Interviewer: The target is a nucleoside diphosphate kinase regulator from Burkholderiales: MNFSSSSSSSTLAAAPQPVRERTLTQLDHARLSRLLDSQDDPGEVLSEMLDMSEVVDPREIAADIVTMNSRVLLADAGGARPQELTLCYPEQAQASQGKVSVLSPVGASLLGAQVGRTVQWTPPGGAARQALVQALLYQPEAAGDFLR

The starting antibody Fv, numbered sequentially along each chain, is: VH: EVQLQESGPSLVKPSQTLSLTCSVTGDFRSSRKWSWIRKFPGNKLEYMGYISRLGVARYHPSLKSRISITRDTSKNQYYLQLNSVTTEDTATYYCARSGLDYWGQGTSVTVSS VL: DIVLTQSPATLSVTPGDSVSLSCRASQSVGDFLHWYQQKSHESPRLLIKYATELASGIPSRFSGSGSGTDFTLSINSVETEDFGMYFCQQSFGRIRTFGGGTKLEIK

In silico complex, binder last:
């Protein structure tokens, strides 16, 4: 029996959730489209997500989907303690408070992701990283905040 | 400065394919989307669809069965094909940037036998 | 589709008058509503973006208001160069749509 291979769950992490399987609210899609129109070089990941994702009414989005202003708990594949992040628009970003911009690599990777799925991003100048979306601690839509 | 220029035939026969070109200068950003819009006689505007520089296209549902928007990124050109045209497709055709803040001058197309 | 209904269809005024043009959406579009001017033989020109933001180079006599379903374009003291067609356009839905237009003409 090869316990180390099966106990080495870090070597068999699930594939990152593809962009085409993401879900956005109509309001987030409209606002992010406005944001991308204002950027000189916003990157291809977020642009592709806006083109490929399913778009639903905010009142119909599943409570386990990361939306703008959601607070999430990420579990790094490296075994570090789970990290709490809030996904936000760039002007609200504050790294010291865990508020990450949707334009950042990690922020873009979170948008539209489902709890239980893996996300992947590449920090500037760094190697690709993966994390499990362990929990969604706050979703505006689930809390009835449809215009936030 | 962003500039857009439409080109193509001014007269197309019914049942043929209308083919138009939008040439763009001054904007090469990969996140940009380029739209086609037409204005019918009587001043009614219809958004036809868009294509991103990445090649993802979306179309007005009423046109989906006969419209194609494509691109050549090396020329920064965007193309409209509209199949099986009828006299109802007579219009001035415009290309525009995704925010509809920059428009071409428009090209008038008549569909007539 | 999100239907935009503009009223009136035609508005006849004398230069110097102040006017308001209406656009009503069939469902809420938030502030994702834009206004365009089109003069004869010209391409549409963006006037107001996102309901209230004056576009670059547009005179301050133009202003926009509203949110949700009801929107207004106001022109304070109409000038002779302002006559032409005015369209609203929404960018909230997956496919953009235009209103039917209001013709502003000299009385």
């Amino acid at each position: 029996m090869n316990f180390s291979s099966s106990s080495s769950s870090s070597t068999l992490a699930a594939a990152p959730q593809p962009v085409r399987e993401r879900t956005l609210t109509q309001l987030d899609h409209a606002r992010l489209s406005r944001l991308l129109d204002s950027q000189d070089d916003p990157g291809e990941v977020l642009s592709e997500m806006l083109d490929m994702s399913e778009v639903v009414d905010p009142r119909e989005i599943a409570a386990d989907i990361v939306t703008m202003n959601s607070r999430v708990l990420l579990a790094d594949a490296g075994g570090a303690r789970p990290q709490e992040l809030t996904l936000c628009y760039p002007e609200q970003a504050q790294a010291s408070q865990g508020k990450v911009s949707v334009l950042s690599p990690v922020g873009a990777s979170l948008l539209g992701a489902q709890v239980g799925r893996t996300v992947q991003w590449t920090p500037p100048g760094g190697a690709a990283r993966q994390a499990l979306v362990q929990a969604l601690l706050y979703q505006p839509e689930a809390a009835g905040d449809f215009l936030r | 400065e962003v500039q857009l220029q439409e080109s193509g035939p001014s007269l197309v026969k019914p049942s043929q394919t209308l083919s138009l070109t939008c040439s763009v200068t001054g904007d090469f950003r990969s996140s940009r989307k380029w739209s086609w819009i037409r204005k019918f006689p009587g001043n009614k505007l219809e958004y036809m669809g868009y294509i991103s520089r990445l090649g993802v296209a979306r179309y007005h549902p009423s046109l989906k069965s006969r419209i194609s928007i494509t691109r050549d990124t090396s020329k920064n050109q965007y193309y409209l094909q509209l199949n099986s045209v009828t006299t109802e497709d007579t219009a001035t055709y415009y290309c525009a940037r995704s925010g509809l803040d920059y428009w071409g001058q428009g090209t008038s197309v008549t569909v007539s036998s | 589709d999100i239907v935009l209904t503009q009223s009136p269809a035609t508005l006849s005024v004398t230069p110097g008058d102040s006017v308001s043009l209406s656009c009503r959406a069939s469902q809420s579009v938030g502030d994702f509503l834009h206004w365009y001017q089109q003069k004869s033989h010209e391409s549409p020109r963006l006037l107001i973006k996102y309901a209230t933001e004056l576009a670059s180079g547009i005179p301050s006599r133009f202003s926009g208001s509203g949110s949700g379903t009801d929107f207004t374009l106001s022109i304070n003291s109409v000038e002779t160069e302002d006559f032409g067609m005015y369209f609203c356009q929404q960018s909230f839905g997956r496919i953009r749509t235009f209103g039917g237009g209001t013709k502003l003409e000299i009385k």

Designer: All structures and binding outcomes here come from computation rather than measurement.

Interviewer: What happens with heavy L54R in CDR-H2 and light F92Y in CDR-L3?

Designer: The pair is predicted to boost binding and becomes the running best. Heavy L54 only grazes target E44, whereas arginine forms a salt bridge with it, a likely source of the gain. Light Y92 keeps the backbone hydrogen bond to target Q26 and the packing on Q26 and L27, but leaves A30. Heavy S31 also comes off target P42.

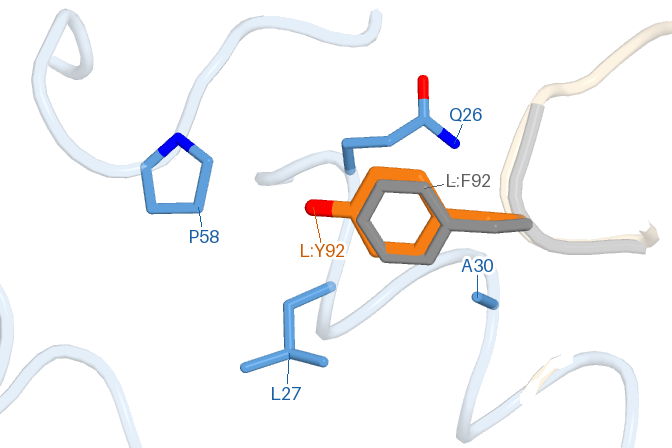
Light F92Y near target Q26, L27, A30 and P58, with the old side chain gray, the new one orange and target residues blue. Dashes in these pictures mark polar contacts in a single prediction; the text counts only contacts that most of the models share.

Interviewer: How about heavy R32H and K33Y, both in CDR-H1?

Designer: This is expected to be a far weaker binder. Heavy position 32 loses its faint contact with target D37, and tyrosine cannot reproduce the lysine's salt bridge to target D51. The pose shifts, and light Y92 loses its hydrogen bond. Removing two positive charges beside acidic residues may be the cause.

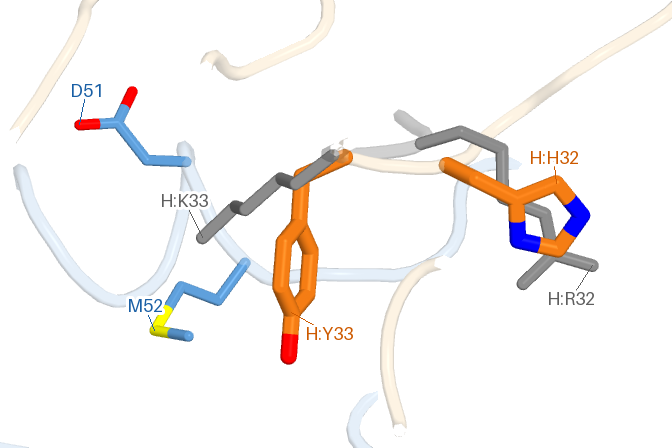
Heavy K33Y and R32H with target D51 and M52, the old binder overlaid on the new pose.

Interviewer: And heavy R32M with heavy G99Y in CDR-H3?

Designer: They are predicted to weaken binding. Methionine brushes target L36, D37, P42 and S47, and tyrosine packs against D37, where glycine had no stable contact. Perhaps uncharged bulk suits this aspartate less well than a nearby arginine does.

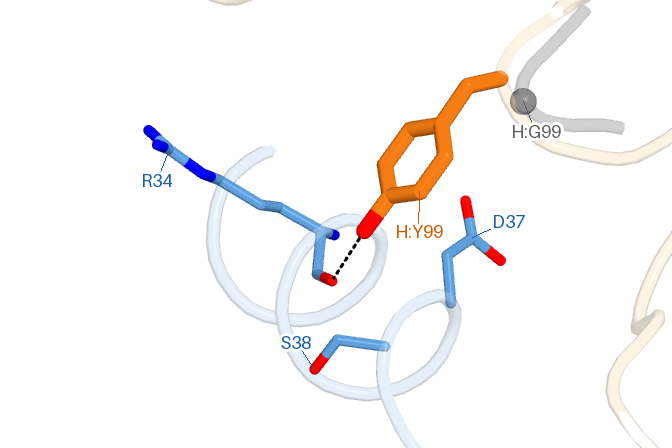
Heavy G99Y beside target R34, D37 and S38.

Interviewer: What do heavy S52N in CDR-H2 and light Y50R in CDR-L2 do?

Designer: They are predicted to diminish binding sharply, and no reliable pose emerges. In the running best, heavy S52 sits at the edge of target D51 and light Y50 lies against target R34. An arginine facing R34 could be repelled, though the asparagine may contribute too.

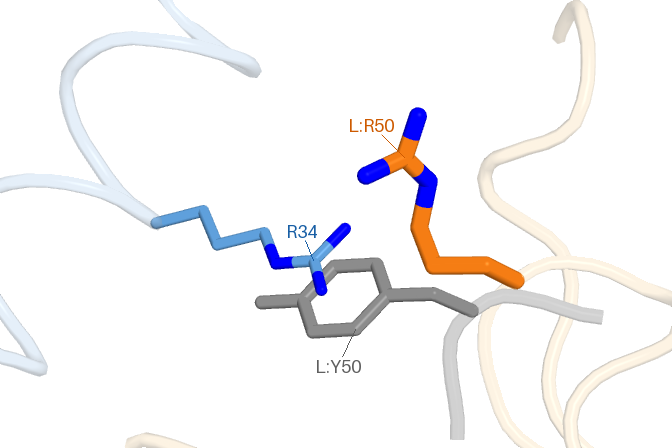
Light Y50R with target R34.

Interviewer: Suppose the step is heavy R29S in CDR-H1 with light Y92H.

Designer: That comes out far behind in the prediction. Serine cannot keep heavy R29's salt bridge to target D40, and histidine offers less hydrophobic surface than tyrosine for target Q26 and L27. The modelled pose is too uncertain to show what replaces those contacts.

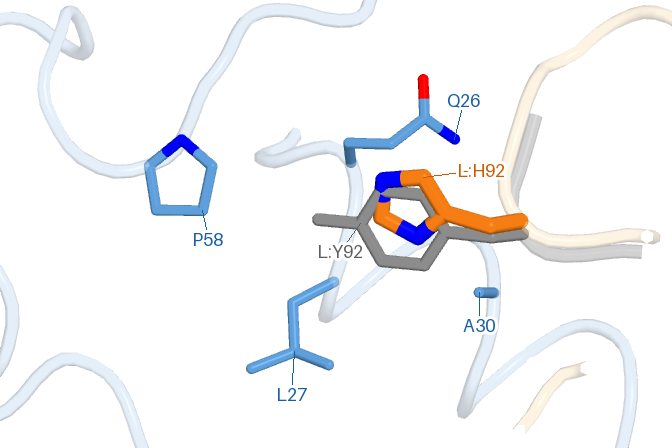
Light Y92H near target Q26, L27, A30 and P58, the variant overlaid on the earlier design's pose.

Interviewer: What about heavy R58F in CDR-H2 with light G30V in CDR-L1?

Designer: These are predicted to strengthen binding, so both join the running best. Heavy position 58 gives up a hydrogen bond to the backbone of target D51, with no stable contact in exchange. Light V30 just reaches target L27, and heavy S31 returns to P42. Such small gains don't clearly explain the result.

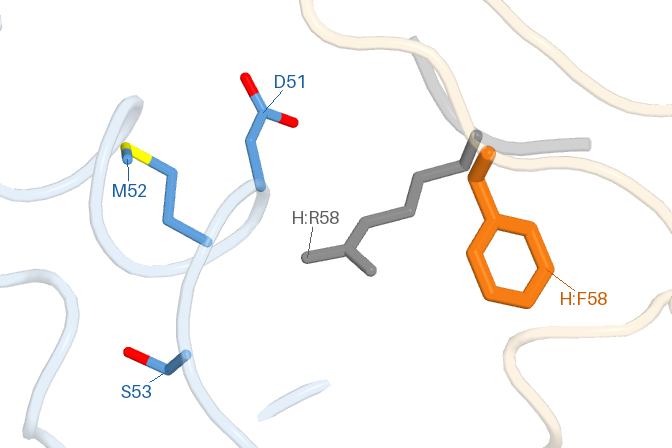
Heavy R58F beside target D51, M52 and S53.

Interviewer: Staying in CDR-L1, how do light D31Q and F32Q fare?

Designer: The prediction is strongly deleterious. Light D31 forms a salt bridge with target R34, while light F32 covers A30, R31 and R34 along the same helix. With glutamines, the bridge disappears and position 32 holds only A30, by packing and a hydrogen bond to its backbone. That apparently cannot replace a matched charge and a broad ring.

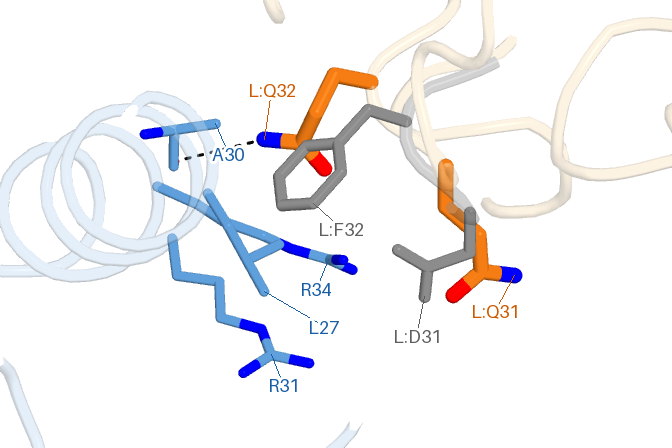
Light F32Q and D31Q facing target L27, A30, R31 and R34.

Interviewer: And light F32L, paired with heavy R32H?

Designer: The variant is expected to be a weaker binder. Leucine is hydrophobic but only skims target L27 and A30, suggesting that the ring's size and flatness matter. Histidine retains the faint contact with target D37, without arginine's dependable charge. Light R94 also loses its hydrogen bond to the backbone of target S53.

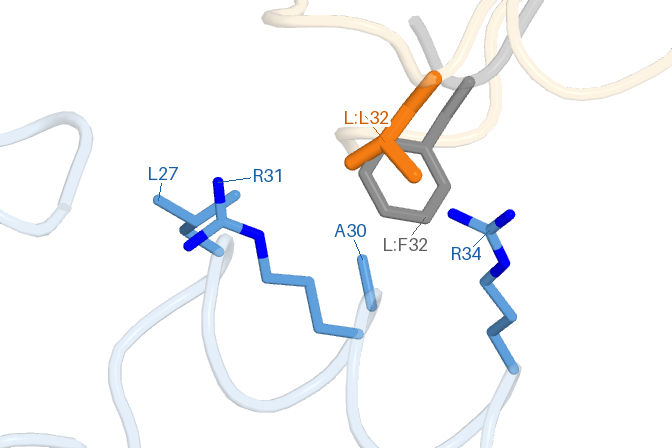
Light F32L with target L27, A30, R31 and R34.

Interviewer: What if heavy K33Y comes with heavy R29K?

Designer: That is predicted to be neutral, leaving the running best unchanged. Heavy position 29 loses its salt bridge to target D40 and a hydrogen bond to the Q39 backbone. The bridge from heavy K33 to D51 goes too, as does heavy S31's packing. However, heavy R32 now bridges to target D37 and packs on S33 and L36, which may compensate. So K33Y alone seems not to explain the earlier large drop.

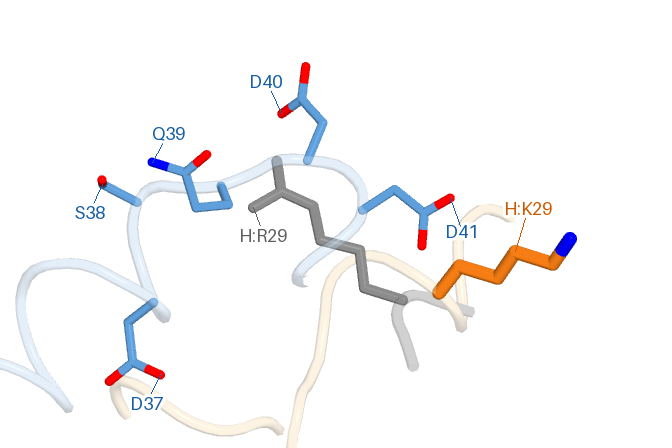
Heavy R29K near target D37, S38, Q39, D40 and D41.

Interviewer: How does heavy R54S with light F32I turn out?

Designer: It falls far behind in the prediction. Serine loses the arginine's salt bridge to target E44 and its packing on E48, and heavy V56 comes off D51. Isoleucine keeps only a glancing contact with target A30. Both chains lose a hold, so the cost can't be assigned to either mutation.

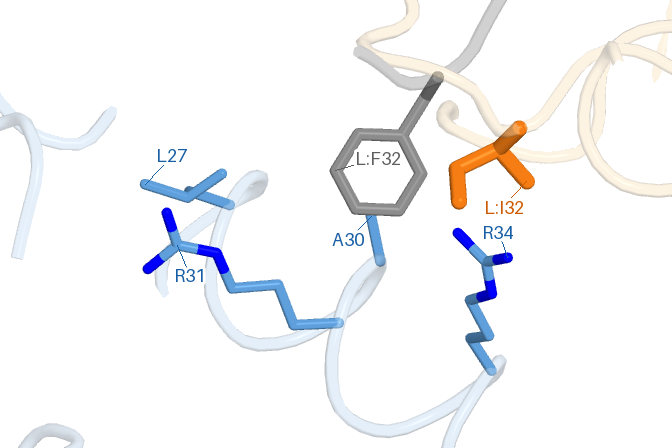
Light F32I facing target L27, A30, R31 and R34.

Interviewer: What about heavy S31D in CDR-H1 and heavy S98T in CDR-H3?

Designer: Predicted binding stays about level, and neither is kept. Aspartate rests on target P42 as serine does, while threonine drops a marginal contact with D37. Heavy V56 gains packing on target M52, and heavy R29 loses its bridge to D40, changes that may offset each other.

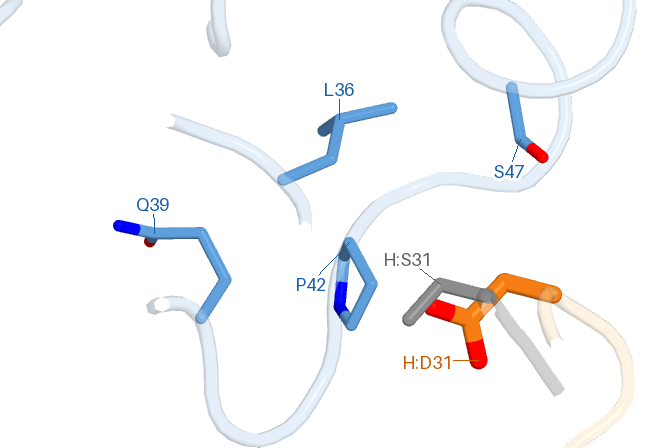
Heavy S31D among target L36, Q39, P42 and S47.

Interviewer: And heavy S98N with light R96S in CDR-L3?

Designer: This step is predicted to be beneficial and gives a new running best. Asparagine only grazes target D37, like serine, and light position 96 has no stable target contact either way. Elsewhere, heavy S30 settles on target D40 and heavy R32 on S33 and L36, while heavy R29 and K33 lose their salt bridges and heavy S31 leaves P42. The benefit may be indirect, through repositioning CDR-H1.

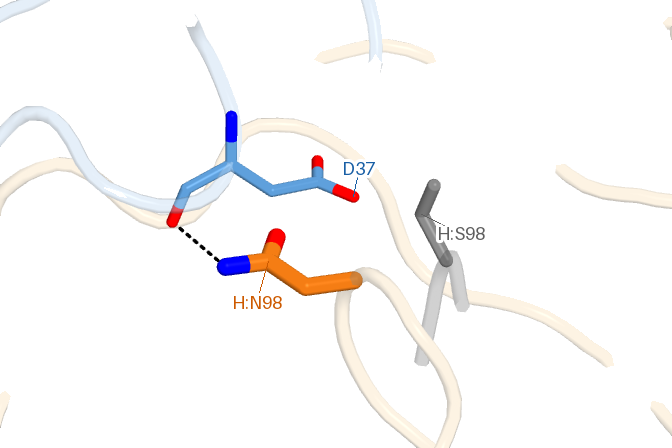
Heavy S98N beside target D37.

Interviewer: What comes of heavy S30K in CDR-H1 and light D31E?

Designer: They are predicted to leave binding much the same, so the running best stands. Lysine packs on target D40 without forming a salt bridge, and glutamate preserves the bridge to R34, suggesting that either acid serves. Heavy R29 gains a backbone hydrogen bond with target D41 and light V30 meets L147, while light Y92 slips off A30.

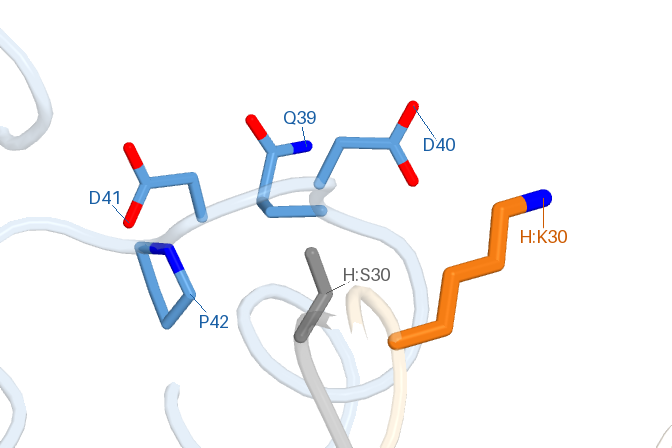
Heavy S30K near target Q39, D40, D41 and P42.

Interviewer: And heavy R29V with heavy S30T?

Designer: The pair is predicted to be neutral and isn't carried forward. Both positions lose touch with target D40, but heavy R32 bridges to it instead, leaving S33, L36 and D37. Heavy R53 adds hydrogen bonds to the backbone of target L36 and Q39. Neighboring arginines seem able to cover for the loss.

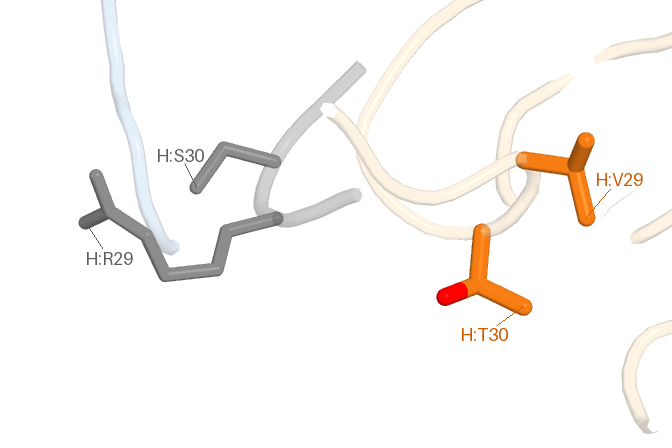
Heavy S30T and R29V, with the old binder overlaid on the new pose and no target residue close enough to draw.

Interviewer: Which design is best overall?

Designer: The one with heavy L54R, R58F and S98N and light G30V, F92Y and R96S. It is expected to be a far stronger binder than the start, with a confidently modelled interface. Its sequence is: VH: EVQLQESGPSLVKPSQTLSLTCSVTGDFRSSRKWSWIRKFPGNKLEYMGYISRRGVAFYHPSLKSRISITRDTSKNQYYLQLNSVTTEDTATYYCARNGLDYWGQGTSVTVSS VL: DIVLTQSPATLSVTPGDSVSLSCRASQSVVDFLHWYQQKSHESPRLLIKYATELASGIPSRFSGSGSGTDFTLSINSVETEDFGMYFCQQSYGRISTFGGGTKLEIK

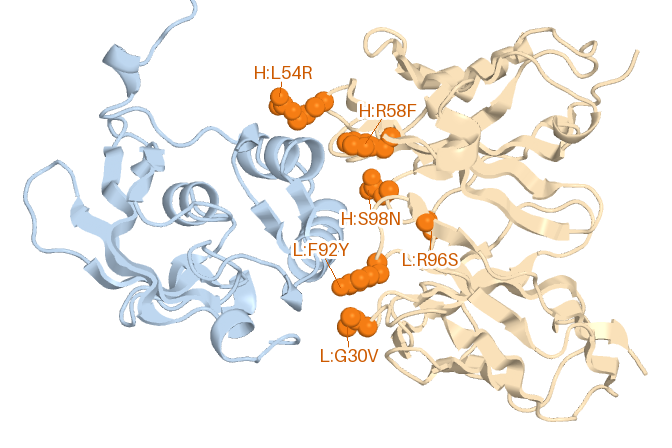
The whole final complex, target pale blue and binder pale orange, with side chains that differ from the start as orange spheres.

Interviewer: What does this target want from a binder?

Designer: The predictions favor matched charges and aromatic packing, though paired mutations make individual credit tentative. On the light chain, that means acids at 31 and 53 for target R34, and rings at 32 and 50 over the A30, R31 and R34 patch. Light Y92 packs on target Q26, L27 and A30, and light R94 hydrogen-bonds to the L50 backbone.

The heavy chain faces an acidic stretch, where arginines are favored: R32 for target D37, R53 for D41, and R54 for E44 and E48. Around target D51, heavy S52 supplies a hydrogen bond while V56 and F58 pack. Heavy positions 29 to 31 and 33 look more forgiving, provided neighboring contacts can compensate.

The predictions argue against replacing light F32 with an aliphatic or polar side chain, putting positive charge opposite target R34, or removing the arginines at heavy 32 and 54.